A phenylalanine on a loop, beside a helix rich in charged side chains, marks the binding site on the plasmid maintenance system killer protein from the Parcubacteria group. The binder is a 90-residue miniprotein. Every structure and outcome here is computed, and none is measured.

Target sequence: MEISFKNEKLKKLCEDYHDLSREYGNKQAEKIMQRIRELQAFENLYDASKLPQLKLHPLKGNYSGCFAVNLIQPYRMIFEPLNGAVADYTTITKIKIIEPRTDYH

Starting binder: QFKFKKNIPKKLLKKLKKEAKKFIEKGKNATEKDFQELLKLARKTFKGDPEAQDAFALMIKLINFLQKSGFKGLSSKSDFNDVDDFFAAV

Predicted structure:
Amino acid sequence: MEISFKNEKLKKLCEDYHDLSREYGNKQAEKIMQRIRELQAFENLYDASKLPQLKLHPLKGNYSGCFAVNLIQPYRMIFEPLNGAVADYTTITKIKIIEPRTDYH
Amino acid sequence: QFKFKKNIPKKLLKKLKKEAKKFIEKGKNATEKDFQELLKLARKTFKGDPEAQDAFALMIKLINFLQKSGFKGLSSKSDFNDVDDFFAAV
Repeated sequence: MEISFKNEKLKKLCEDYHDLSREYGNKQAEKIMQRIRELQAFENLYDASKLPQLKLHPLKGNYSGCFAVNLIQPYRMIFEPLNGAVADYTTITKIKIIEPRTDYH
Repeated sequence: QFKFKKNIPKKLLKKLKKEAKKFIEKGKNATEKDFQELLKLARKTFKGDPEAQDAFALMIKLINFLQKSGFKGLSSKSDFNDVDDFFAAV
């Protein structure tokens, strides 16, 4: 999928392992970069739904319209779809990363 | 959301998890024979559940693809966490 970021600061943070590691620690930084690479390799959001370890799910409340995937517990990555319909994950091919790491519940 | 069958013997799940981690530890040295042997054990473990078999195969293929493509951000420990999370979902 096409991956964008909430802002340029977040994009630069996620592209530099050293800075990402300083912000979130080595283990979460590795997982964040792995998830971004996996999401880039997927054709659409339905591909992510096929992997139980990702625990892809829609969010409610303050993040209504967003999705989460697991990092290393208790942390998650939050992103929003930029195209397609939320009722059909095969139509979602562009996403924007909102939170590279959060413990949102 | 995937929900796997709840009646799978714990011994089979534990064995498949261990063999998956051994496969991942081989990294770039993992062979097609190693992969097919792992999938054979997955088909036995998830007998009658083709969705679980396909999900496991997809996870292992994705891990192996990233290892062989030269992606340097992944470690065996990160991949073991994904294996642990896969089996926690069953």

The starting binder lays Leu58 and Leu62 against the region around target Phe42, while its Phe71 and polar fourth helix meet the target helix. Each trial is made on the current lead and compared with it. Substitutions always refer to the binder.

If the binder is edited by p.Phe2Met, p.Leu62Lys and p.Asp82Ile in trial 1, it is predicted to bind far less strongly. No reliable pose emerges. Originally, Phe2 in a loop touches target Pro52, Leu62 in helix 3 rests on target Glu38 and Phe42, and Asp82 in helix 4 pairs with target Lys31 and Arg35. Placing charge against an aromatic ring and removing salt bridges could each be costly.

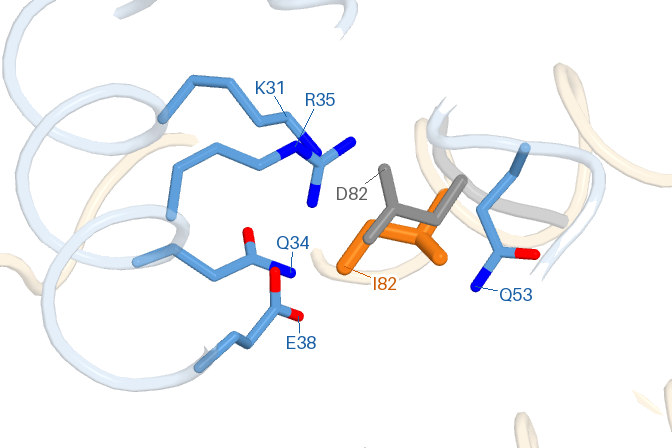
The p.Asp82Ile variant overlaid on the earlier pose near target Lys31, Gln34, Arg35, Glu38 and Gln53, with the old side chain gray, the new orange and target residues blue. Here and below, any dashes link polar atoms that lie close in one sampled model; the text follows the consensus of the predictions, so the two can differ.

In trial 2, the p.Met59Leu variant loses predicted affinity. Met59 in helix 3 lies against target Gln53, but leucine finds no lasting partner. The pose shifts, and binder Ser78 loses a hydrogen bond to target Lys31. The shorter, branched side chain may lack the necessary reach.

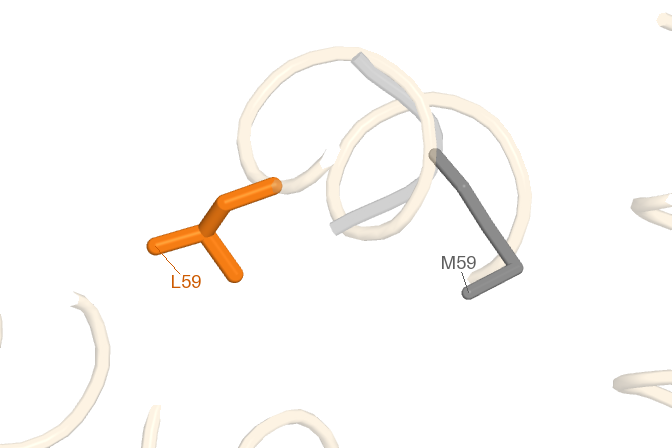
The site of p.Met59Leu, with the old binder overlaid on the new pose.

Predicted affinity for the p.Lys77Glu variant goes up in trial 3. Lys77 in helix 4 has no stable target contact, whereas glutamate forms a salt bridge with target Lys27. The gain could reflect that pairing or simply the removal of a positive charge near another. This variant becomes the current lead.

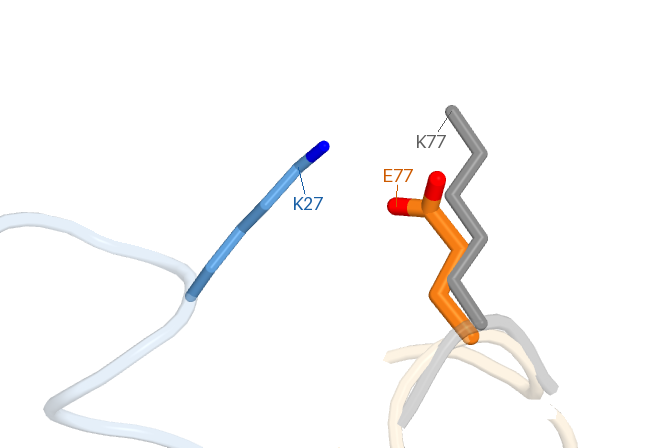
The p.Lys77Glu substitution beside target Lys27.

As a result of p.Met59Leu, p.Leu74Phe and p.Ser75His in trial 4, predicted affinity decreases sharply. In the lead, loop residue Leu74 touches target Glu30 and Ser75 hydrogen-bonds to it. None of the replacements keeps a lasting contact, the pose moves, and the Glu77 salt bridge disappears. Bulky rings may fit this loop poorly, although p.Met59Leu is already unfavorable alone.

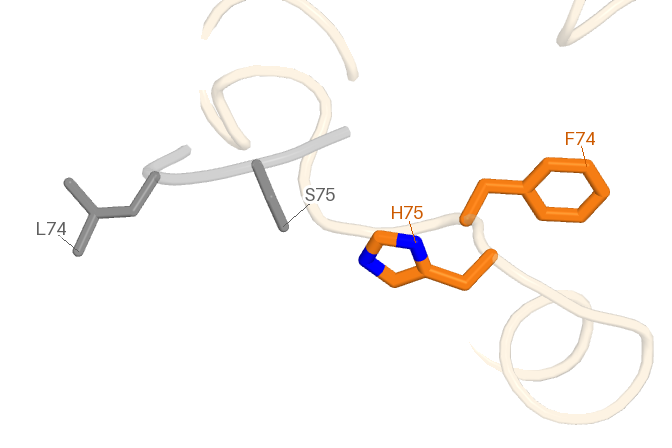
The p.Leu74Phe and p.Ser75His sites, with the old binder overlaid on the new pose.

With p.Leu58Phe, p.Ser69Phe and p.Gly73His in trial 5, the binder is expected to bind more strongly. In helix 3, Phe58 retains leucine's contacts with target Lys50 and Leu51 and extends to Phe42 and Asp47, while position 69 remains unengaged. In the loop, Gly73 only grazes target Glu30, but histidine rests on target Tyr17. Broader packing plausibly helps, though no substitution can be credited individually. All three are carried forward.

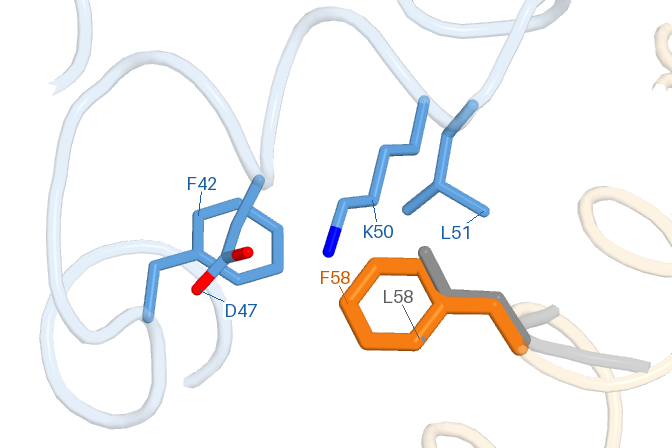
The p.Leu58Phe substitution among target Phe42, Asp47, Lys50 and Leu51.

The variant carrying p.His73Phe and p.Asp85Glu in trial 6 loses much of its predicted affinity. The lead's contacts from His73 to target Tyr17 and from Asp85, in helix 4, to target Gln53 give way to an uncertain pose. Both changes look chemically mild, and the contacts do not explain the loss.

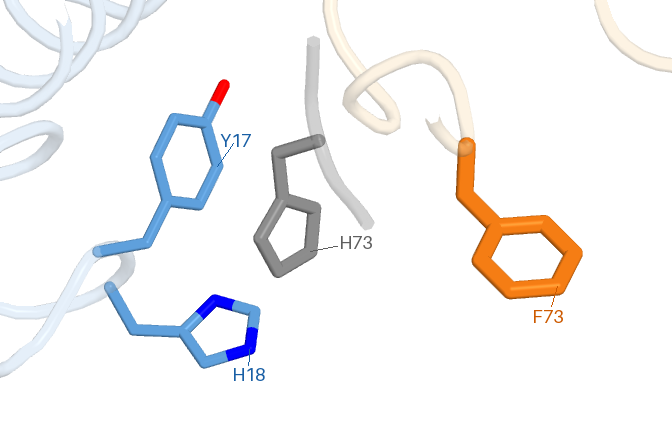
The p.His73Phe variant overlaid on the earlier pose near target Tyr17 and His18.

Predicted affinity for the p.Phe71Leu variant goes down steeply in trial 7. The loop's Phe71 lies across target Glu30, Met33 and Arg37, and with leucine no dependable pose is found. Hydrophobicity alone seems insufficient here: a broad, flat ring probably covers methionine and the aliphatic stems of its charged neighbors better.

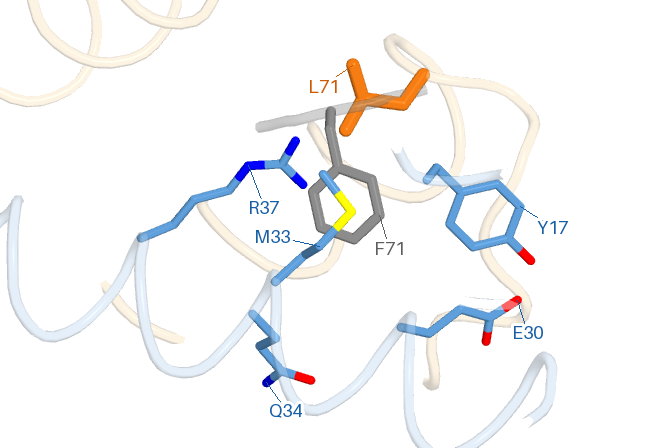
The p.Phe71Leu site near target Tyr17, Glu30, Met33, Gln34 and Arg37.

Following p.Phe65Leu, p.Asp82Asn and p.Phe86Trp in trial 8, modelled affinity decreases greatly. Position 65 in helix 3 brushes target Ala41 either way. In helix 4, Trp86 keeps the contacts with target Pro52 and Gln53 and adds Leu51 and the Lys50 backbone. Neutral Asn82, however, trades salt bridges with target Lys31 and Arg35 for a hydrogen bond to Glu38, and binder Ser75 releases target Glu30. The lost polar interactions may outweigh the added packing.

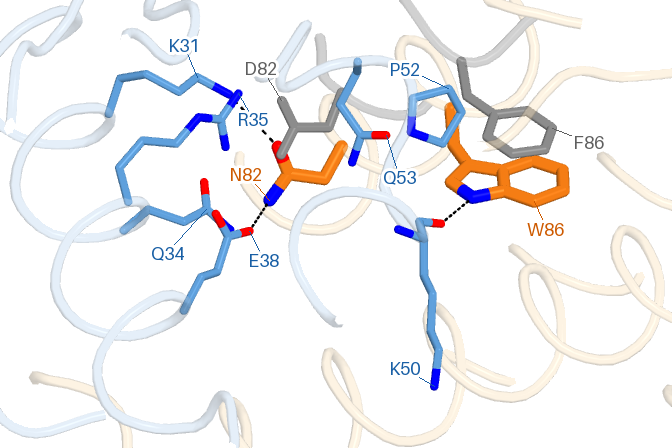
The p.Asp82Asn and p.Phe86Trp substitutions near target Lys31, Arg35, Glu38, Lys50 and Pro52.

If p.Ser76Asp and p.Asp79Leu are introduced in trial 9, the binder is predicted to bind more strongly. Both lie in helix 4. Position 76 has no steady partner before or after, and Leu79 merely skims target Gln34, to which aspartate was hydrogen-bonded. Binder Phe65 and Leu66 now settle against target Ala41 and Gln34, respectively, suggesting an indirect improvement in fit. The pair joins the current lead.

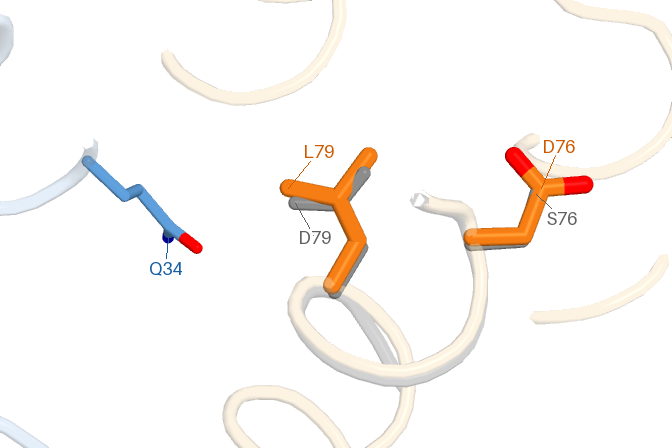
The p.Asp79Leu and p.Ser76Asp substitutions, shown with target Gln34.

In trial 10, the p.His73Ser variant keeps its predicted affinity. Serine still touches target Tyr17, so this loop position apparently needs no ring. As with any tie, the lead stays unchanged.

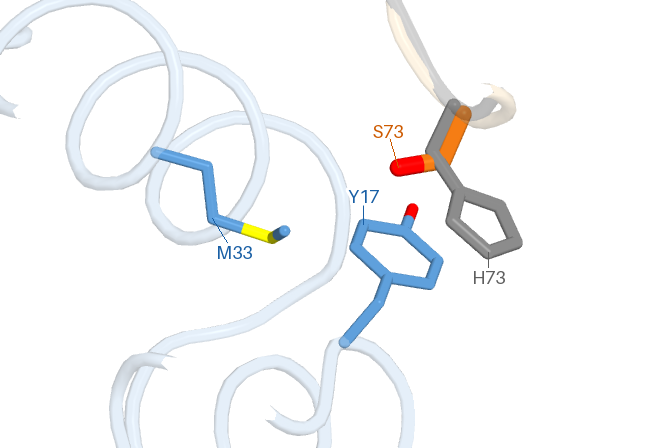
The p.His73Ser substitution near target Tyr17 and Met33.

Predicted affinity stays about the same with p.Phe58Tyr, p.Phe69Tyr and p.Glu77Trp in trial 11. Tyr58 loses target Phe42 but retains its other neighbors, and Tyr69 gains a backbone hydrogen bond with target Arg37. Trp77 exchanges the salt bridge for packing against target Lys27 and Ile72. These changes may offset one another, or each may matter little.

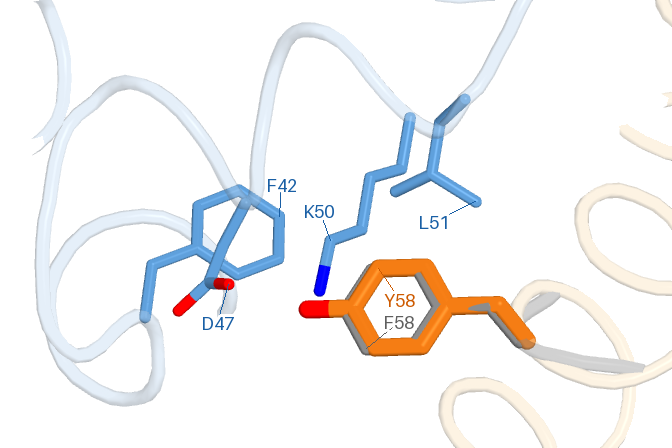
The p.Phe58Tyr substitution among target Phe42, Asp47, Lys50 and Leu51.

After p.Met59Gln, p.Phe69Tyr and p.Glu77Asp in trial 12, computed affinity holds. Where Met59 now only brushes target Leu51 and Gln53, glutamine packs against the former and hydrogen-bonds to the latter, consistent with a preference for an unbranched stem. Tyr69 makes no lasting contact, and the shorter Asp77 loses the bridge to target Lys27.

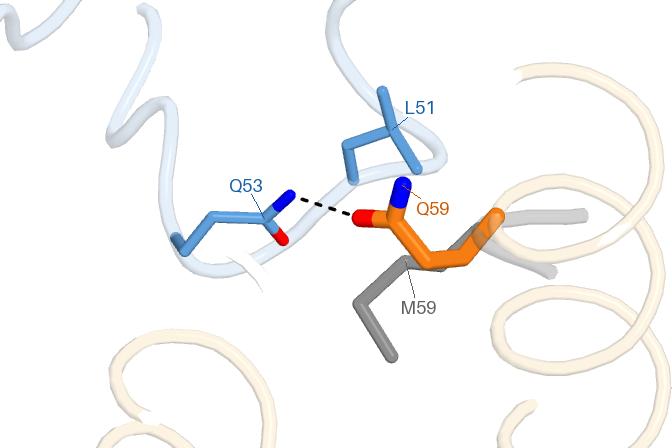
The p.Met59Gln substitution beside target Leu51 and Gln53.

Edited by p.Leu74Ile in trial 13, the binder is expected to bind about as strongly. Isoleucine preserves the loop's contact with target Gln34, although binder Phe71 loses its packing on target Glu30, Met33 and Gln34. A similarly sized aliphatic residue appears acceptable at position 74.

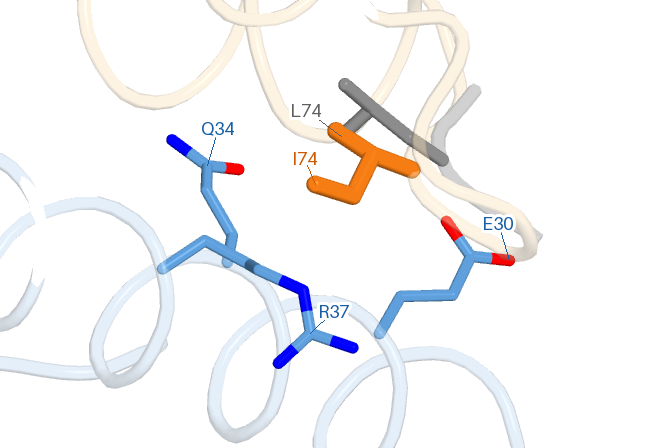
The p.Leu74Ile substitution near target Glu30, Gln34 and Arg37.

The p.Glu77Met variant of trial 14 retains its predicted affinity. Methionine gives up the salt bridge to target Lys27 and gains nothing in exchange. The benefit in trial 3 therefore probably comes more from removing lysine than from forming an ion pair.

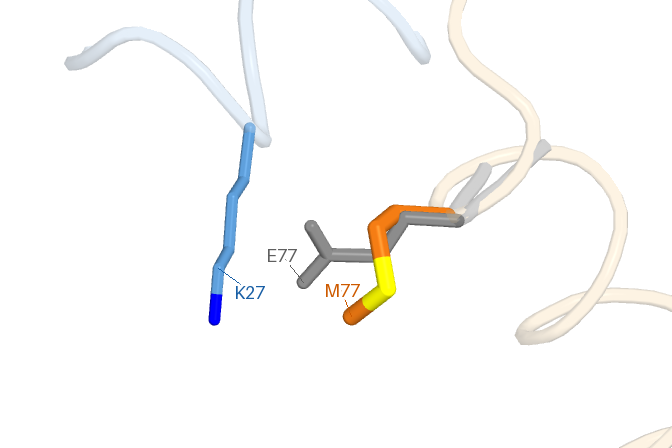
The p.Glu77Met substitution near target Lys27.

Predicted affinity goes down with p.Phe58Leu and p.Phe86Glu in trial 15. Leu58 no longer reaches target Asp47, while Glu86 stays against target Pro52 and adds a salt bridge to Lys55. Binder Phe65, Leu66 and Phe71 also lose some packing. The new ion pair seems a poor exchange for aromatic surface, though either substitution could be responsible.

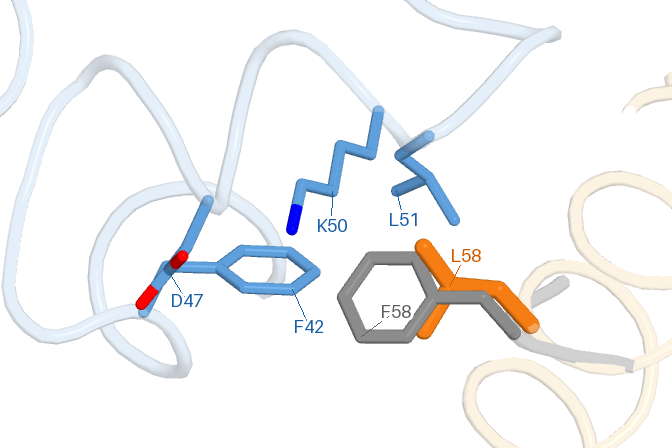
The p.Phe58Leu substitution among target Phe42, Asp47, Lys50 and Leu51.

With p.Phe58Tyr alone in trial 16, modelled affinity holds. Tyrosine keeps target Lys50 and Leu51 but loses Phe42 and Asp47, while binder Ala55 gains contact with target Pro52. This position evidently has room for either ring.

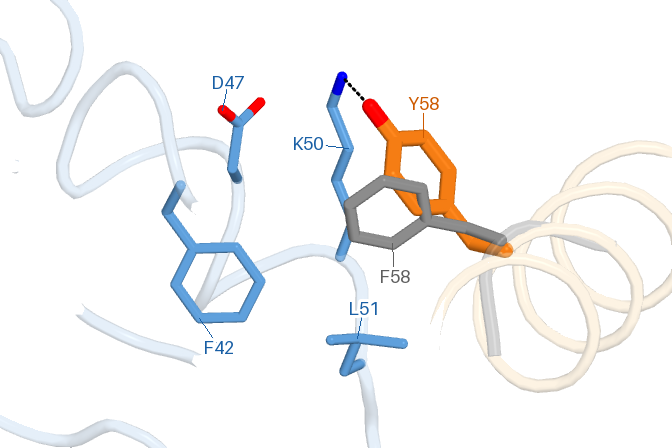
The p.Phe58Tyr substitution near target Phe42, Asp47, Lys50 and Leu51.

If the binder receives p.Leu66Glu, p.Leu74Asn and p.Asp85Asn in trial 17, it is predicted to bind much less strongly. In helix 3, Glu66 keeps target Gln34 but swaps packing on Glu38 for a salt bridge to Arg37. Asn74 loses target Gln34, Asn85 remains against target Gln53, and binder Ser75 loses a hydrogen bond to target Glu30. Stripping nonpolar cover from the target helix may be costly, as may losing the charge at position 85.

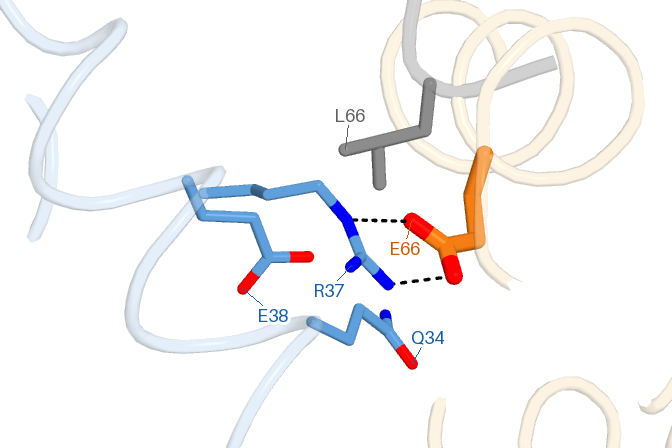
The p.Leu66Glu substitution near target Gln34, Arg37 and Glu38.

The variant with p.His73Phe, p.Glu77Asp and p.Asn81Asp in trial 18 keeps its predicted affinity. Phe73 rests on target Tyr17 as histidine does, and Asp77 loses target Lys27. In helix 4, Asp81 turns a hydrogen bond with target Lys31 into a salt bridge. Tolerance of Phe73 casts suspicion on p.Asp85Glu in trial 6, although the backgrounds differ.

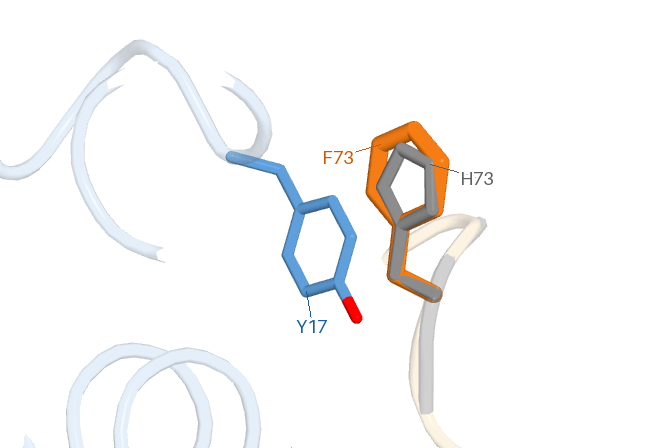
The p.His73Phe substitution beside target Tyr17.

Predicted affinity for the p.Phe69Leu variant stays about the same in trial 19. Phenylalanine has no stable partner here and leucine only grazes target Arg37, suggesting a peripheral position. Binder Phe71 loses contact with target Glu30 and Met33 without evident cost.

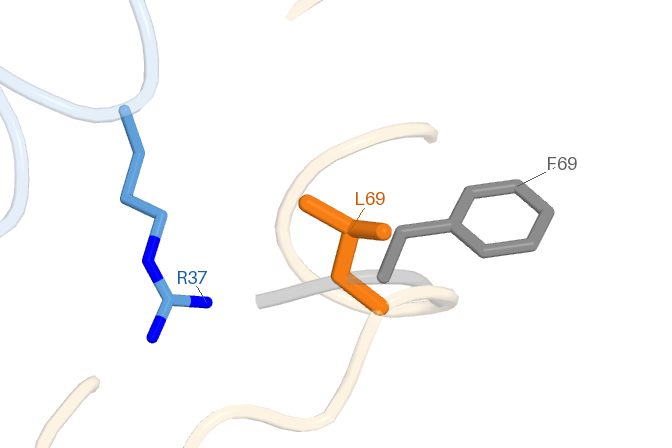
The p.Phe69Leu substitution near target Arg37.

The best design overall is the lead from trial 9, carrying p.Leu58Phe, p.Ser69Phe, p.Gly73His, p.Ser76Asp, p.Lys77Glu and p.Asp79Leu. Its interface is confidently modelled, and its predicted binding is far stronger than that of the starting binder.

Final binder: QFKFKKNIPKKLLKKLKKEAKKFIEKGKNATEKDFQELLKLARKTFKGDPEAQDAFAFMIKLINFLQKFGFKHLSDESLFNDVDDFFAAV

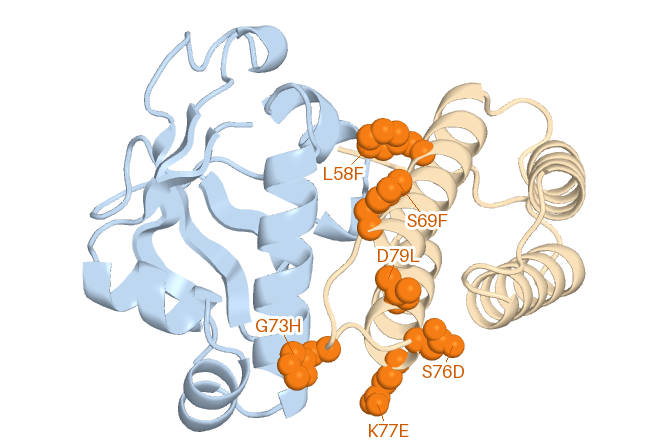
The final complex, with the target pale blue, the binder pale orange and side chains that differ from the start as orange spheres.

Against this target, the predictions favor nonpolar packing supported by well-placed polar groups. The clearest preference is for phenylalanine over leucine at binder position 71, near target Met33. Position 58 suits phenylalanine or tyrosine against target Lys50 and Leu51, and position 59 accepts methionine or, in combination, glutamine. Combined substitutions suggest, less directly, keeping leucine at 62 and 66, leucine or isoleucine at 74, and phenylalanine at 86 against target Pro52. They likewise favor binder Ser75 facing target Glu30, Asp82 facing target Lys31 and Arg35, and Asp85 beside target Gln53. Binder positions 69, 73 and 77 are permissive. The predictions argue against lysine at 77, leucine at 59, bulky rings at 74 and 75 together, and trading established hydrophobic contacts for new salt bridges.